Antibody Fv design against a Marinomonas carrier domain-containing protein

Target, a carrier domain-containing protein from unclassified Marinomonas: MSNYAASIPENKLALRSCLLSLLQGVNDLDEQENLVYYGLGSLQIMNLSIYWRNAGLAVNFIDLVKTPTLAAWWQLIEEKH

Starting Fv, heavy and light variable domains: VH: QVQLVQSGAEVKKPGSSVKVSCKASGYTISRYFMHWVRQAPGQGLEWIGYIIPSDGDIEYNQNFKDKATITADESTNTAYMELSSLRSEDTAFYFCARQRYARFYWGQGTTVTVSS VL: DIQLTQSPSSLSASVGDRVTMSCKSSQSLIFSESGENAFAWYQQKPGKAPKLLIYWASRLHSGVPSRFSGSGSGTDFTLTISSLQPEDIATYYCHQVYSGSTFGGGTKLEIK

Backbone model:
Amino acid sequence: MSNYAASIPENKLALRSCLLSLLQGVNDLDEQENLVYYGLGSLQIMNLSIYWRNAGLAVNFIDLVKTPTLAAWWQLIEEKH
Amino acid sequence: QVQLVQSGAEVKKPGSSVKVSCKASGYTISRYFMHWVRQAPGQGLEWIGYIIPSDGDIEYNQNFKDKATITADESTNTAYMELSSLRSEDTAFYFCARQRYARFYWGQGTTVTVSS
Amino acid sequence: DIQLTQSPSSLSASVGDRVTMSCKSSQSLIFSESGENAFAWYQQKPGKAPKLLIYWASRLHSGVPSRFSGSGSGTDFTLTISSLQPEDIATYYCHQVYSGSTFGGGTKLEIK
């Protein structure tokens, strides 16, 4: 069963909302803080990477786990240049 | 602005090959789907395949597995599609398209004409 | 392999008419994670690249006139033009990106 809160991260607010929806008891995210400290598991990160790739966003698990922060993930996701 | 600029029109003889280029500007192709689509004169759009350059993920429409070869060069920010063993029915407009989510952003198209 | 079947193949209507056209997918295009449909509508005029009208089945692309709308989900999708204008003469294609990429056969729209 899928959670509709796992949104498509078309902008930084959408990415923040997606992450907040995956985390228990978290109302606000420090964008520089390690998401693992907020309770995000490696299986969740892997599932996000698979979903995002299938949805047409070509990021992979390795890139996400290198620096698991909102800020770093947004740099990978945002349209560059 | 995101732009995809394709190489110029080609006139080829049956049995030869052609390589169409698609140079991107306004973004880096590495982490995006780059698709190729053809359109024969008066016909609909036909998907050929895609590449994601950074990880080498390539998928072809099975009708094109023996016809098309899709590649990319990240250092020049350019994608390529090569068509082999050209026949007259390969005469078409060929488009590259960047995909982000469910949206294609198209190049201007390249006419390939195959005639004896 | 996902097939998209568009109907009708051609359509003729008068300026000001409400126009609808359909696209049917051989399988559901819904990403279960988000509820979004991996589906778009494109307009193509002769000699030009296709132009995006609608993405995620129902979201209007920036700069597209509000007379265009998309509806449907899963396997059945509809493009509607609420009041046909002369510049809407074109061929319309549906498009899926759920698995690979597939285009419908097109609906050619003409003015009576």
């Amino acid at each position: 069963m899928s959670n509709y809160a796992a949104s498509i991260p078309e902008n930084k607010l959408a990415l923040r909302s997606c992450l907040l929806s995956l985390l228990q008891g978290v109302n606000d995210l420090d964008e520089q803080e390690n998401l693992v400290y907020y309770g995000l598991g490696s299986l969740q990160i892997m599932n996000l990477s698979i979903y995002w790739r299938n949805a047409g966003l070509a990021v992979n698990f390795i890139d996400l786990v290198k620096t698991p922060t909102l800020a770093a993930w947004w740099q990978l996701i945002e349209e560059k240049h | 602005q995101v732009q995809l600029v394709q190489s110029g029109a080609e006139v080829k003889k049956p049995g030869s090959s052609v390589k169409v280029s698609c140079k991107a500007s306004g973004y880096t192709i590495s982490r995006y789907f780059m698709h190729w689509v053809r359109q024969a004169p008066g016909q609909g759009l036909e998907w050929i395949g895609y590449i994601i350059p950074s990880d080498g993920d390539i998928e072809y429409n099975q009708n094109f597995k023996d016809k098309a070869t899709i590649t990319a060069d990240e250092s020049t920010n350019t994608a390529y599609m090569e068509l082999s063993s050209l026949r007259s029915e390969d005469t078409a407009f060929y488009f590259c398209a960047r995909q982000r989510y469910a949206r294609f952003y198209w190049g201007q198209g390249t006419t390939v004409t195959v005639s004896s | 392999d996902i097939q998209l079947t568009q109907s009708p193949s051609s359509l003729s209507a008068s300026v000001g008419d409400r126009v609808t056209m359909s696209c049917k997918s051989s399988q559901s295009l819904i990403f279960s994670e988000s509820g979004e449909n991996a589906f778009a509508w494109y307009q193509q005029k002769p000699g030009k690249a296709p132009k995006l009208l609608i993405y995620w089945a129902s979201r209007l692309h920036s700069g597209v006139p509000s007379r265009f709308s998309g509806s449907g989900s899963g396997t059945d999708f509809t493009l509607t033009i609420s009041s046909l204008q002369p510049e809407d003469i074109a061929t319309y294609y549906c498009h899926q990106v759920y698995s690979g990429s597939t285009f419908g056969g097109g609906t050619k729209l003409e003015i009576k």

Binder residues are always marked heavy or light, and residues without that mark belong to the target. Numbering is sequential along each chain and follows no antibody scheme. Every structure and outcome here is predicted, and nothing is measured.

The site combines nonpolar surface with several charged residues. In the starting model, heavy F33 and heavy I52 rest on the loop around A58, heavy Y101 lies against I8, P9, E10 and L57, and light F31 covers the helical residues Y51, N54 and A55. Salt bridges join heavy R31 to D63, heavy D55 and heavy D57 to R53, heavy R98 and heavy R100 to E79, and heavy R103 and light R59 to E10. Each mutant is made from, and compared with, the best design so far, called the incumbent.

Our model estimates that light G35K diminishes binding. The glycine, in CDR-L1, only grazes Y4, and the mutant cannot be placed on the target with confidence. The loop may need glycine's small size or backbone freedom, but the contacts do not establish this. The starting design remains the incumbent.

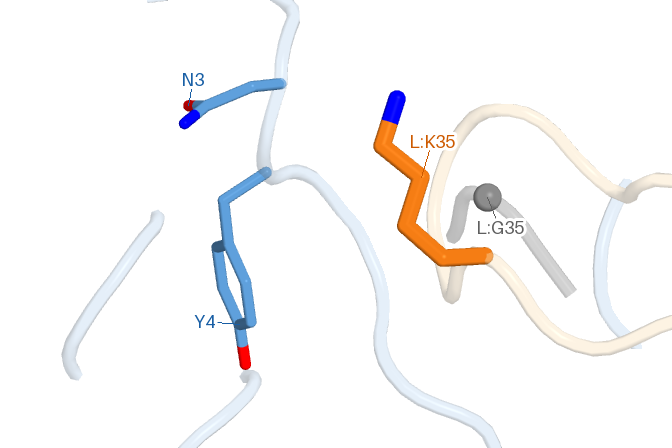
Light G35K near target N3 and Y4, with the old residue in gray, the new one in orange and the target's residues in blue. Only one of the repeated predictions is pictured each time, with dashes for its possible hydrogen bonds; the discussion ignores those that don't recur across predictions.

In terms of predicted binding, heavy A102S makes the binder inferior to the incumbent. The alanine, in CDR-H3, makes marginal contact with A55, and the serine mutant has no reliable pose. A hydroxyl can be costly if it finds no hydrogen-bond partner, though here that is only a guess. The alanine stays.

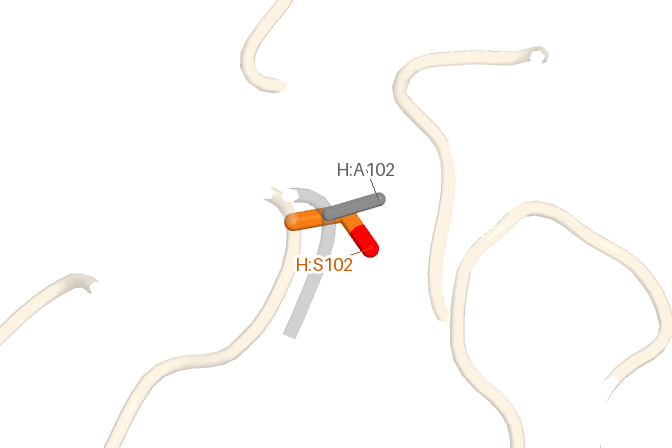
Heavy A102S, with no target residue close enough to be drawn.

Our model suggests that heavy Y27F greatly enhances recognition of the target. The tyrosine, in CDR-H1, just brushes K80, and the phenylalanine has no lasting contact at all, so direct contacts do not explain the gain. Removing the hydroxyl while keeping the ring may let the loop settle more favorably. This mutant becomes the incumbent.

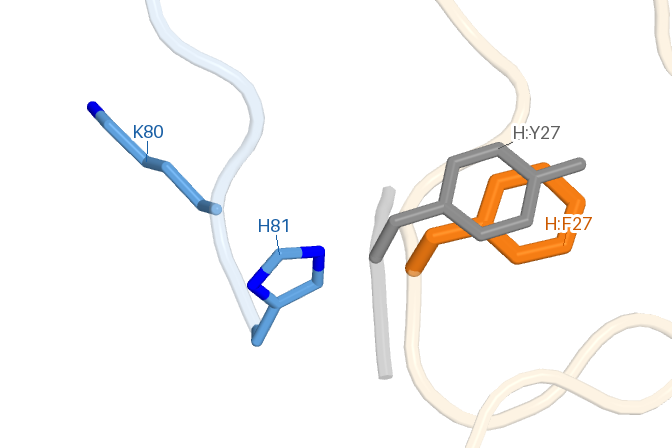
Heavy Y27F near target K80 and H81.

Heavy Y32K is estimated to diminish binding. This CDR-H1 tyrosine lightly touches A58 and E79, whereas the lysine keeps only the slight contact with A58. It forms no salt bridge with E79, so the binder seems to give up an aromatic ring for a charge that goes unused. The mutation is dropped.

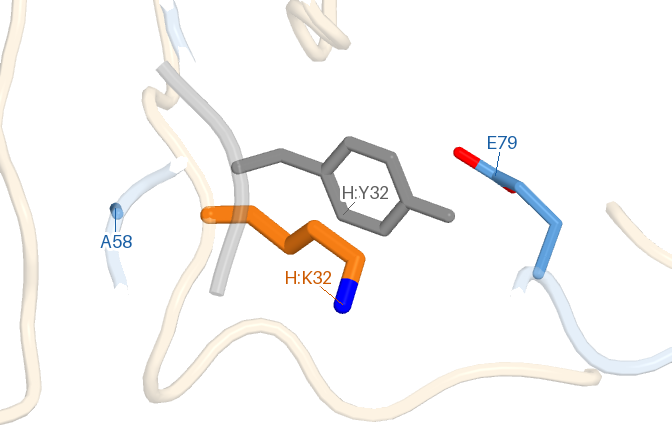
Heavy Y32K beside target A58 and E79.

Heavy R98Y is expected to leave the binder inferior to the incumbent. The arginine, at the base of CDR-H3, forms a salt bridge with E79, while the tyrosine makes no consistent contact with the target. A neutral ring cannot replace that charge pairing, which is the likely cost. The arginine is kept.

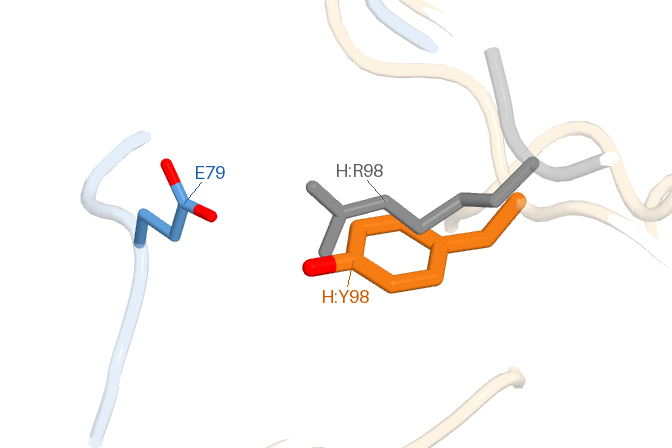
Heavy R98Y with target E79.

Our model suggests that heavy R103T hinders recognition. This CDR-H3 arginine pairs with E10, and the short, uncharged threonine no longer engages the target. Light F31 also loses its packing against Y51, so the damage may extend beyond the missing salt bridge. The incumbent is unchanged.

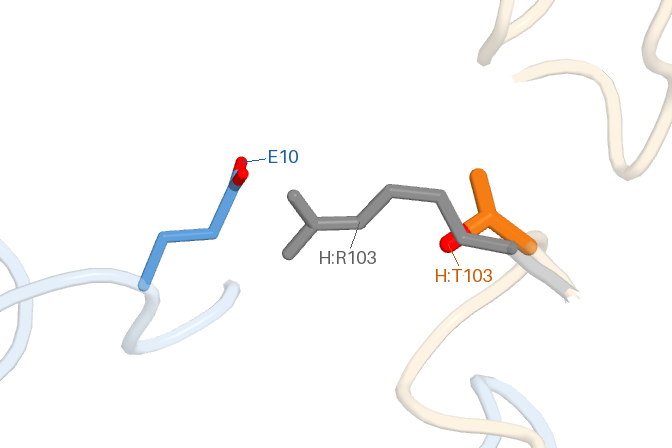
Heavy R103T with target E10.

By our model's estimate, light S32K leaves binding about the same. The serine, in CDR-L1, skims Y4, and the lysine finds no regular partner. The position appears to contribute little with either side chain, and the mutation is not carried forward.

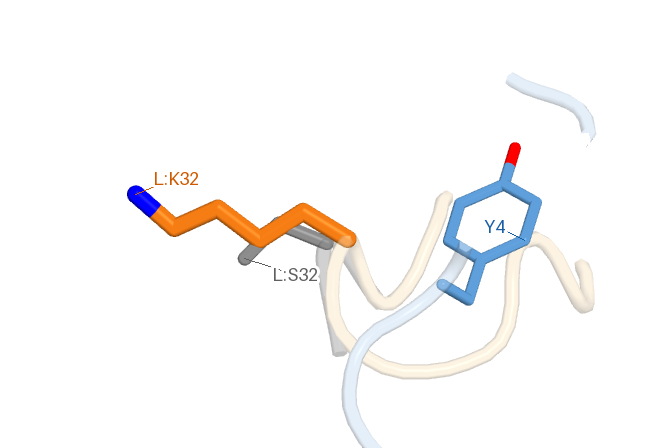
Light S32K near target Y4.

In predicted binding, light F31K makes the binder far inferior to the incumbent. The phenylalanine, also in CDR-L1, lies across Y51, N54 and A55, and with lysine the model finds no convincing placement for the Fv. This helix face probably suits a broad nonpolar ring, whereas a flexible, charged side chain would cover it poorly and be costly to bury. The phenylalanine stays.

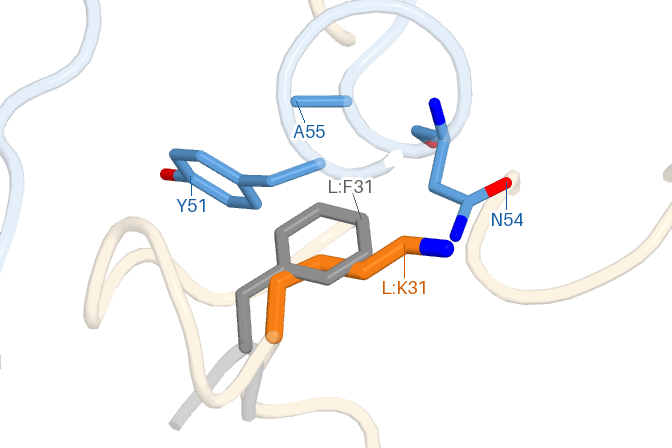
Light F31K, with the mutant laid onto the earlier design's pose, beside target Y51, N54 and A55.

Our model suggests that heavy Q99R enhances recognition. The glutamine, in CDR-H3, hardly reaches G56, but the arginine forms a hydrogen bond to the backbone of N54. Its greater length plausibly brings a donor within reach of a carbonyl near the end of the helix, where such groups are often left unpaired. The new incumbent carries heavy Y27F+Q99R.

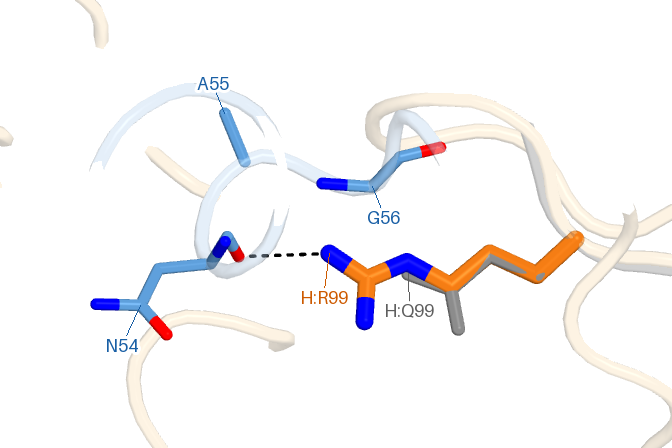
Heavy Q99R beside target N54, A55 and G56.

Heavy F33Q is estimated to diminish binding sharply. In the incumbent, this CDR-H1 ring presses against R53, G56 and A58, whereas glutamine only grazes G56. Packing is also lost between heavy Y101 and P9 and between light E36 and I8. In this pose the ring seems to support the wider interface in a way that a flexible amide cannot. The mutation is discarded.

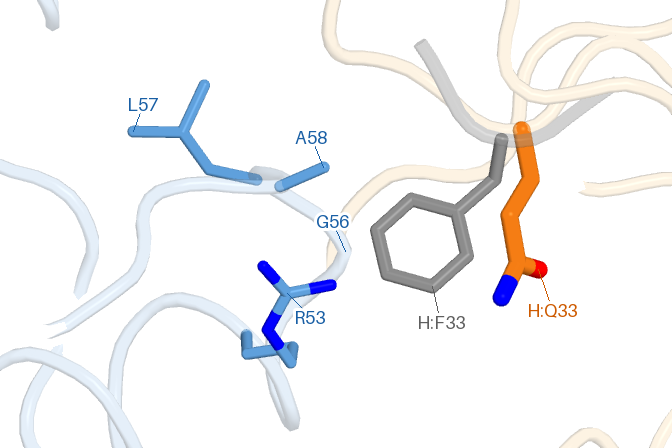
Heavy F33Q beside target R53, G56, L57 and A58.

Heavy F27Y, which restores the starting residue, is predicted to make the binder inferior to the incumbent. The phenylalanine has no persistent target contact, while the tyrosine brushes E79, K80 and H81, and the pose shifts. Heavy R31 gains hydrogen bonds to the A58 backbone and heavy Y32 meets L57. However, heavy F33 leaves A58, and heavy R100 loses its hydrogen bond to the I77 backbone and its packing against E79. The result agrees with the earlier preference for a ring without a hydroxyl, and the phenylalanine is retained.

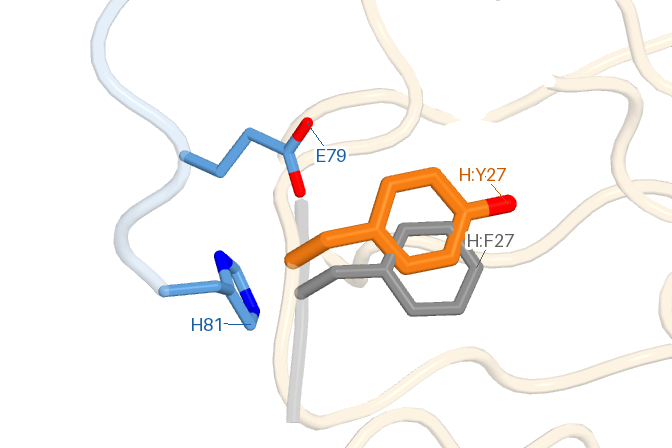
Heavy F27Y, with the old binder laid onto the new pose, near target E79 and H81.

Our model suggests that heavy Y101N enhances recognition. The tyrosine, in CDR-H3, lies against I8, P9, E10 and L57, hydrogen-bonds to the P9 backbone and pairs its own backbone with that of G56. The asparagine instead sits against S7 and I8, hydrogen-bonds to E10 and the I8 backbone, and pairs backbone to backbone with A55.

The pose shifts as well. Heavy R31 gains hydrogen bonds to the A58 backbone and heavy Y32 settles on L57, while heavy F33 and heavy I52 come off A58 and heavy R100 releases I77. A compact amide may fit the polar groups of this loop better than a bulky ring does. Some of the same rearrangements accompany the unfavorable heavy F27Y, so they are unlikely to explain the gain alone. The incumbent is now heavy Y27F+Q99R+Y101N.

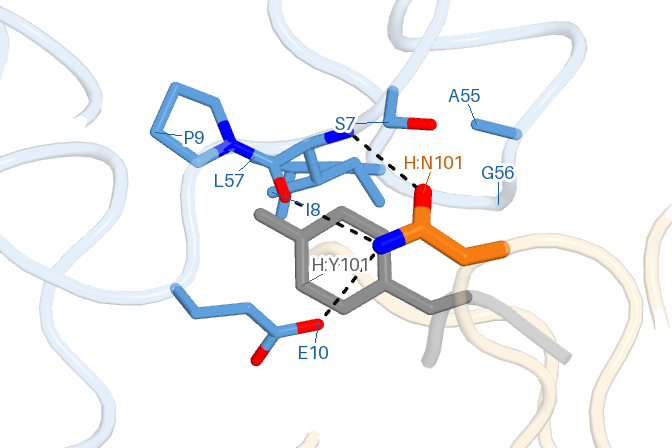
Heavy Y101N among target S7, I8, P9, E10, A55, G56 and L57.

Tried again on this incumbent, heavy F33Q is estimated to leave binding essentially unchanged. The phenylalanine now rests only on G56, which the glutamine touches faintly. Heavy R99 gains packing against A55, and heavy D57 loses its salt bridge with R53. The ring apparently has less to lose in the shifted pose, showing how the effect of a mutation can depend on the design that receives it. The incumbent stands.

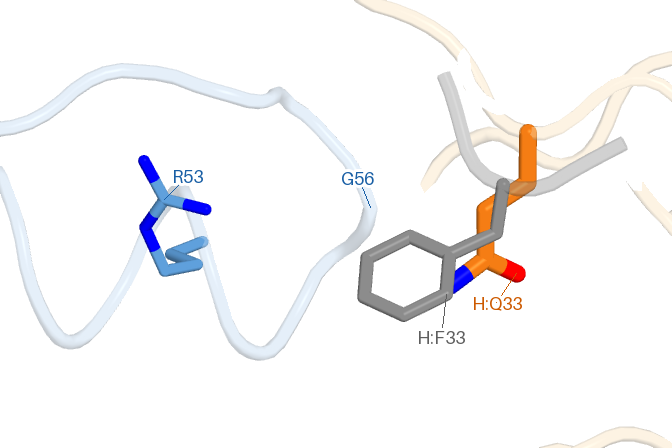
Heavy F33Q beside target R53 and G56.

In predicted binding, light E33Q puts the binder on par with the incumbent. At this CDR-L1 position, both residues lie against I50 and Y51, hydrogen-bond to Y51 through their backbone, and hydrogen-bond to N54. Elsewhere, heavy I52 regains contact with A58. Shape and hydrogen bonding seem to matter more here than charge. The glutamate stays.

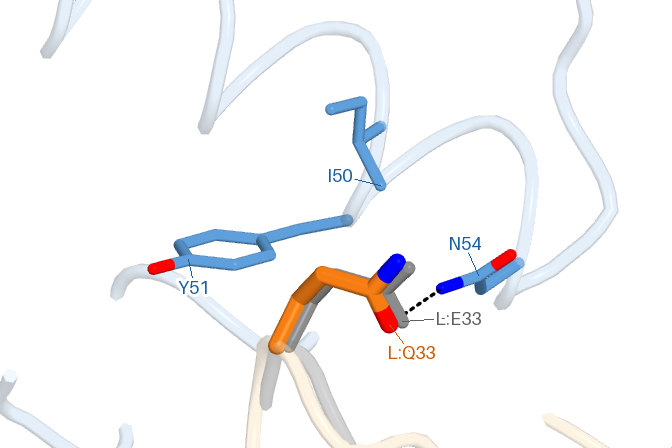
Light E33Q beside target I50, Y51 and N54.

Our model suggests that heavy A102V has little effect on recognition. Valine, like alanine, only skims A55. Heavy T28 gains a hydrogen bond to the H81 backbone while light S34 loses contact with A6, changes that may offset each other. The mutation is not adopted.

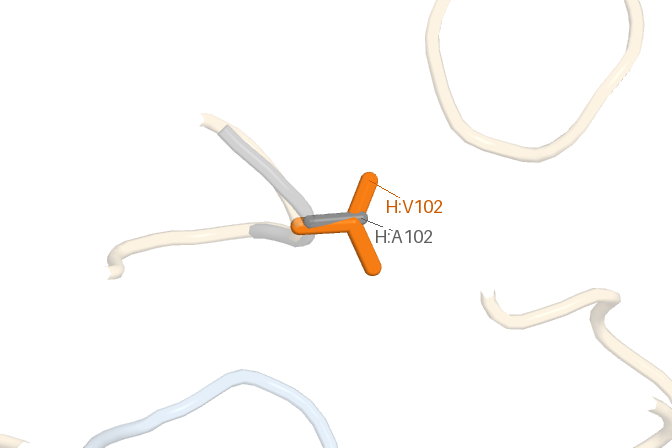
Heavy A102V, with no target residue near enough to appear.

Heavy A102W is estimated to make no appreciable difference to binding. The alanine's slight contact with A55 disappears, and the tryptophan finds no stable hold on the target. Heavy I52 meets A58, and heavy R99 packs against A55 and hydrogen-bonds to its backbone. In exchange, heavy N77 leaves H81, and hydrogen bonds are lost from heavy R100 to P9 and from light E33 to N54. Bulk seems tolerated here, so the earlier serine result may reflect polarity or the different parent design. The alanine is kept.

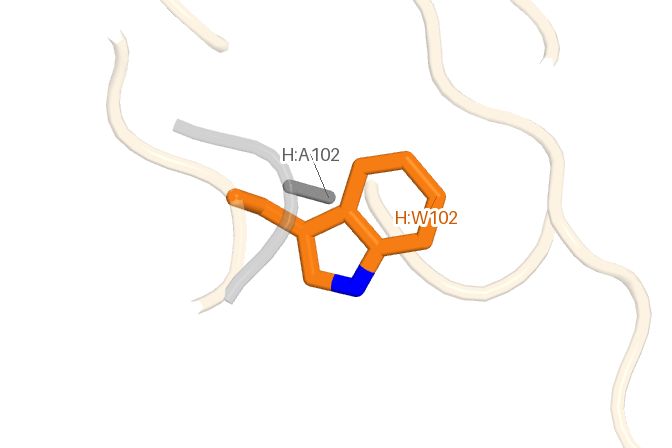
Heavy A102W, with no target residue within drawing range.

Heavy R31G is predicted to make the binder inferior to the incumbent. Glycine preserves the backbone pairing between this CDR-H1 position and A58, but gives up the side chain's hydrogen bond to the A58 backbone and its salt bridge with D63. Heavy R100 regains its bond to I77, while heavy N77 loses H81. The missing arginine contacts are the likeliest cause, and the mutation is dropped.

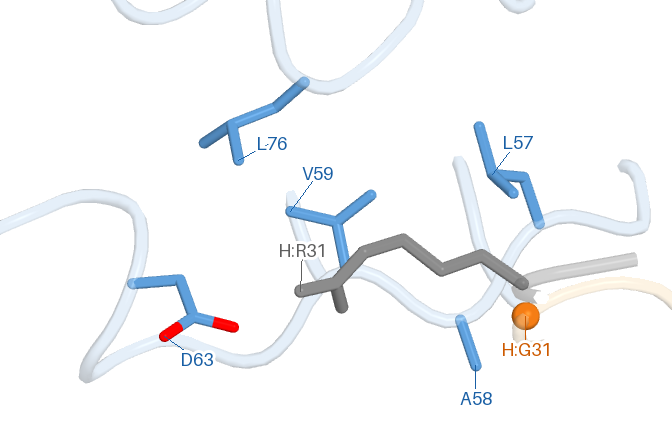
Heavy R31G among target L57, A58, V59, D63 and L76.

Our model suggests that light S34L hinders recognition. In CDR-L1, serine and leucine both sit against A6 and Y51, so the larger side chain gains no new partner. Light W56 loses its hydrogen bond to S7, and heavy I52 picks up A58. Leucine may crowd the site, but the contacts do not clearly explain the result. The serine stays.

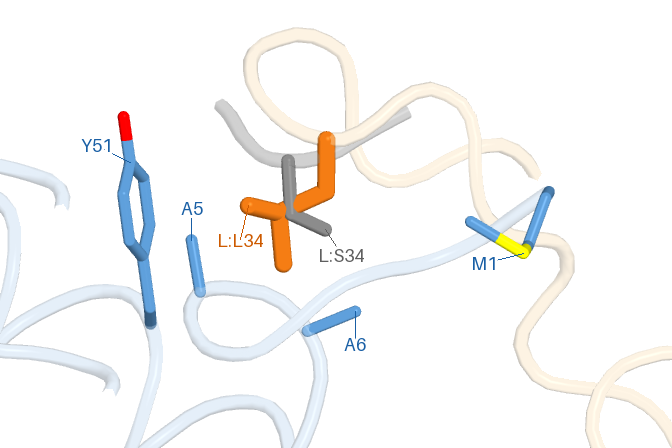
Light S34L beside target M1, A5, A6 and Y51.

The best design overall is heavy Y27F+Q99R+Y101N, with the light chain unchanged. It is predicted to bind far better than the starting Fv, and its interface is modelled with confidence.

Final Fv: VH: QVQLVQSGAEVKKPGSSVKVSCKASGFTISRYFMHWVRQAPGQGLEWIGYIIPSDGDIEYNQNFKDKATITADESTNTAYMELSSLRSEDTAFYFCARRRNARFYWGQGTTVTVSS VL: DIQLTQSPSSLSASVGDRVTMSCKSSQSLIFSESGENAFAWYQQKPGKAPKLLIYWASRLHSGVPSRFSGSGSGTDFTLTISSLQPEDIATYYCHQVYSGSTFGGGTKLEIK

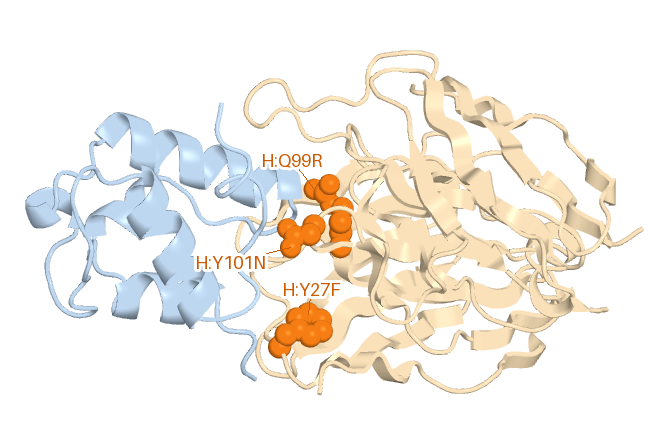
The whole final complex, with the target in pale blue, the binder in pale orange and the side chains that differ from the start as orange spheres.

The predictions favor a binder that meets this target's acidic residues with arginines and its exposed backbone with hydrogen-bond donors. Heavy R31 serves D63 and A58, heavy R100 and heavy R103 pair with E10, heavy R99 reaches the N54 backbone, and the small amide of heavy N101 fits beside S7, I8 and E10. Heavy D55 and heavy D57 face R53, although neither is tested by mutation. Phenylalanine is preferred to lysine at light 31, on the helix face, and to tyrosine at heavy 27, where its benefit seems indirect. The ring at heavy 33 matters greatly alongside heavy Y101 but little alongside heavy N101.

The predictions argue against removing the arginines at heavy 31, heavy 103 or, at least in the earlier pose, heavy 98. They also disfavor lysine at light 31, light 35 and heavy 32, leucine at light 34, and serine at heavy 102. Lysine at light 32, glutamine at light 33 and larger nonpolar residues at heavy 102 are tolerated, but bring no predicted gain.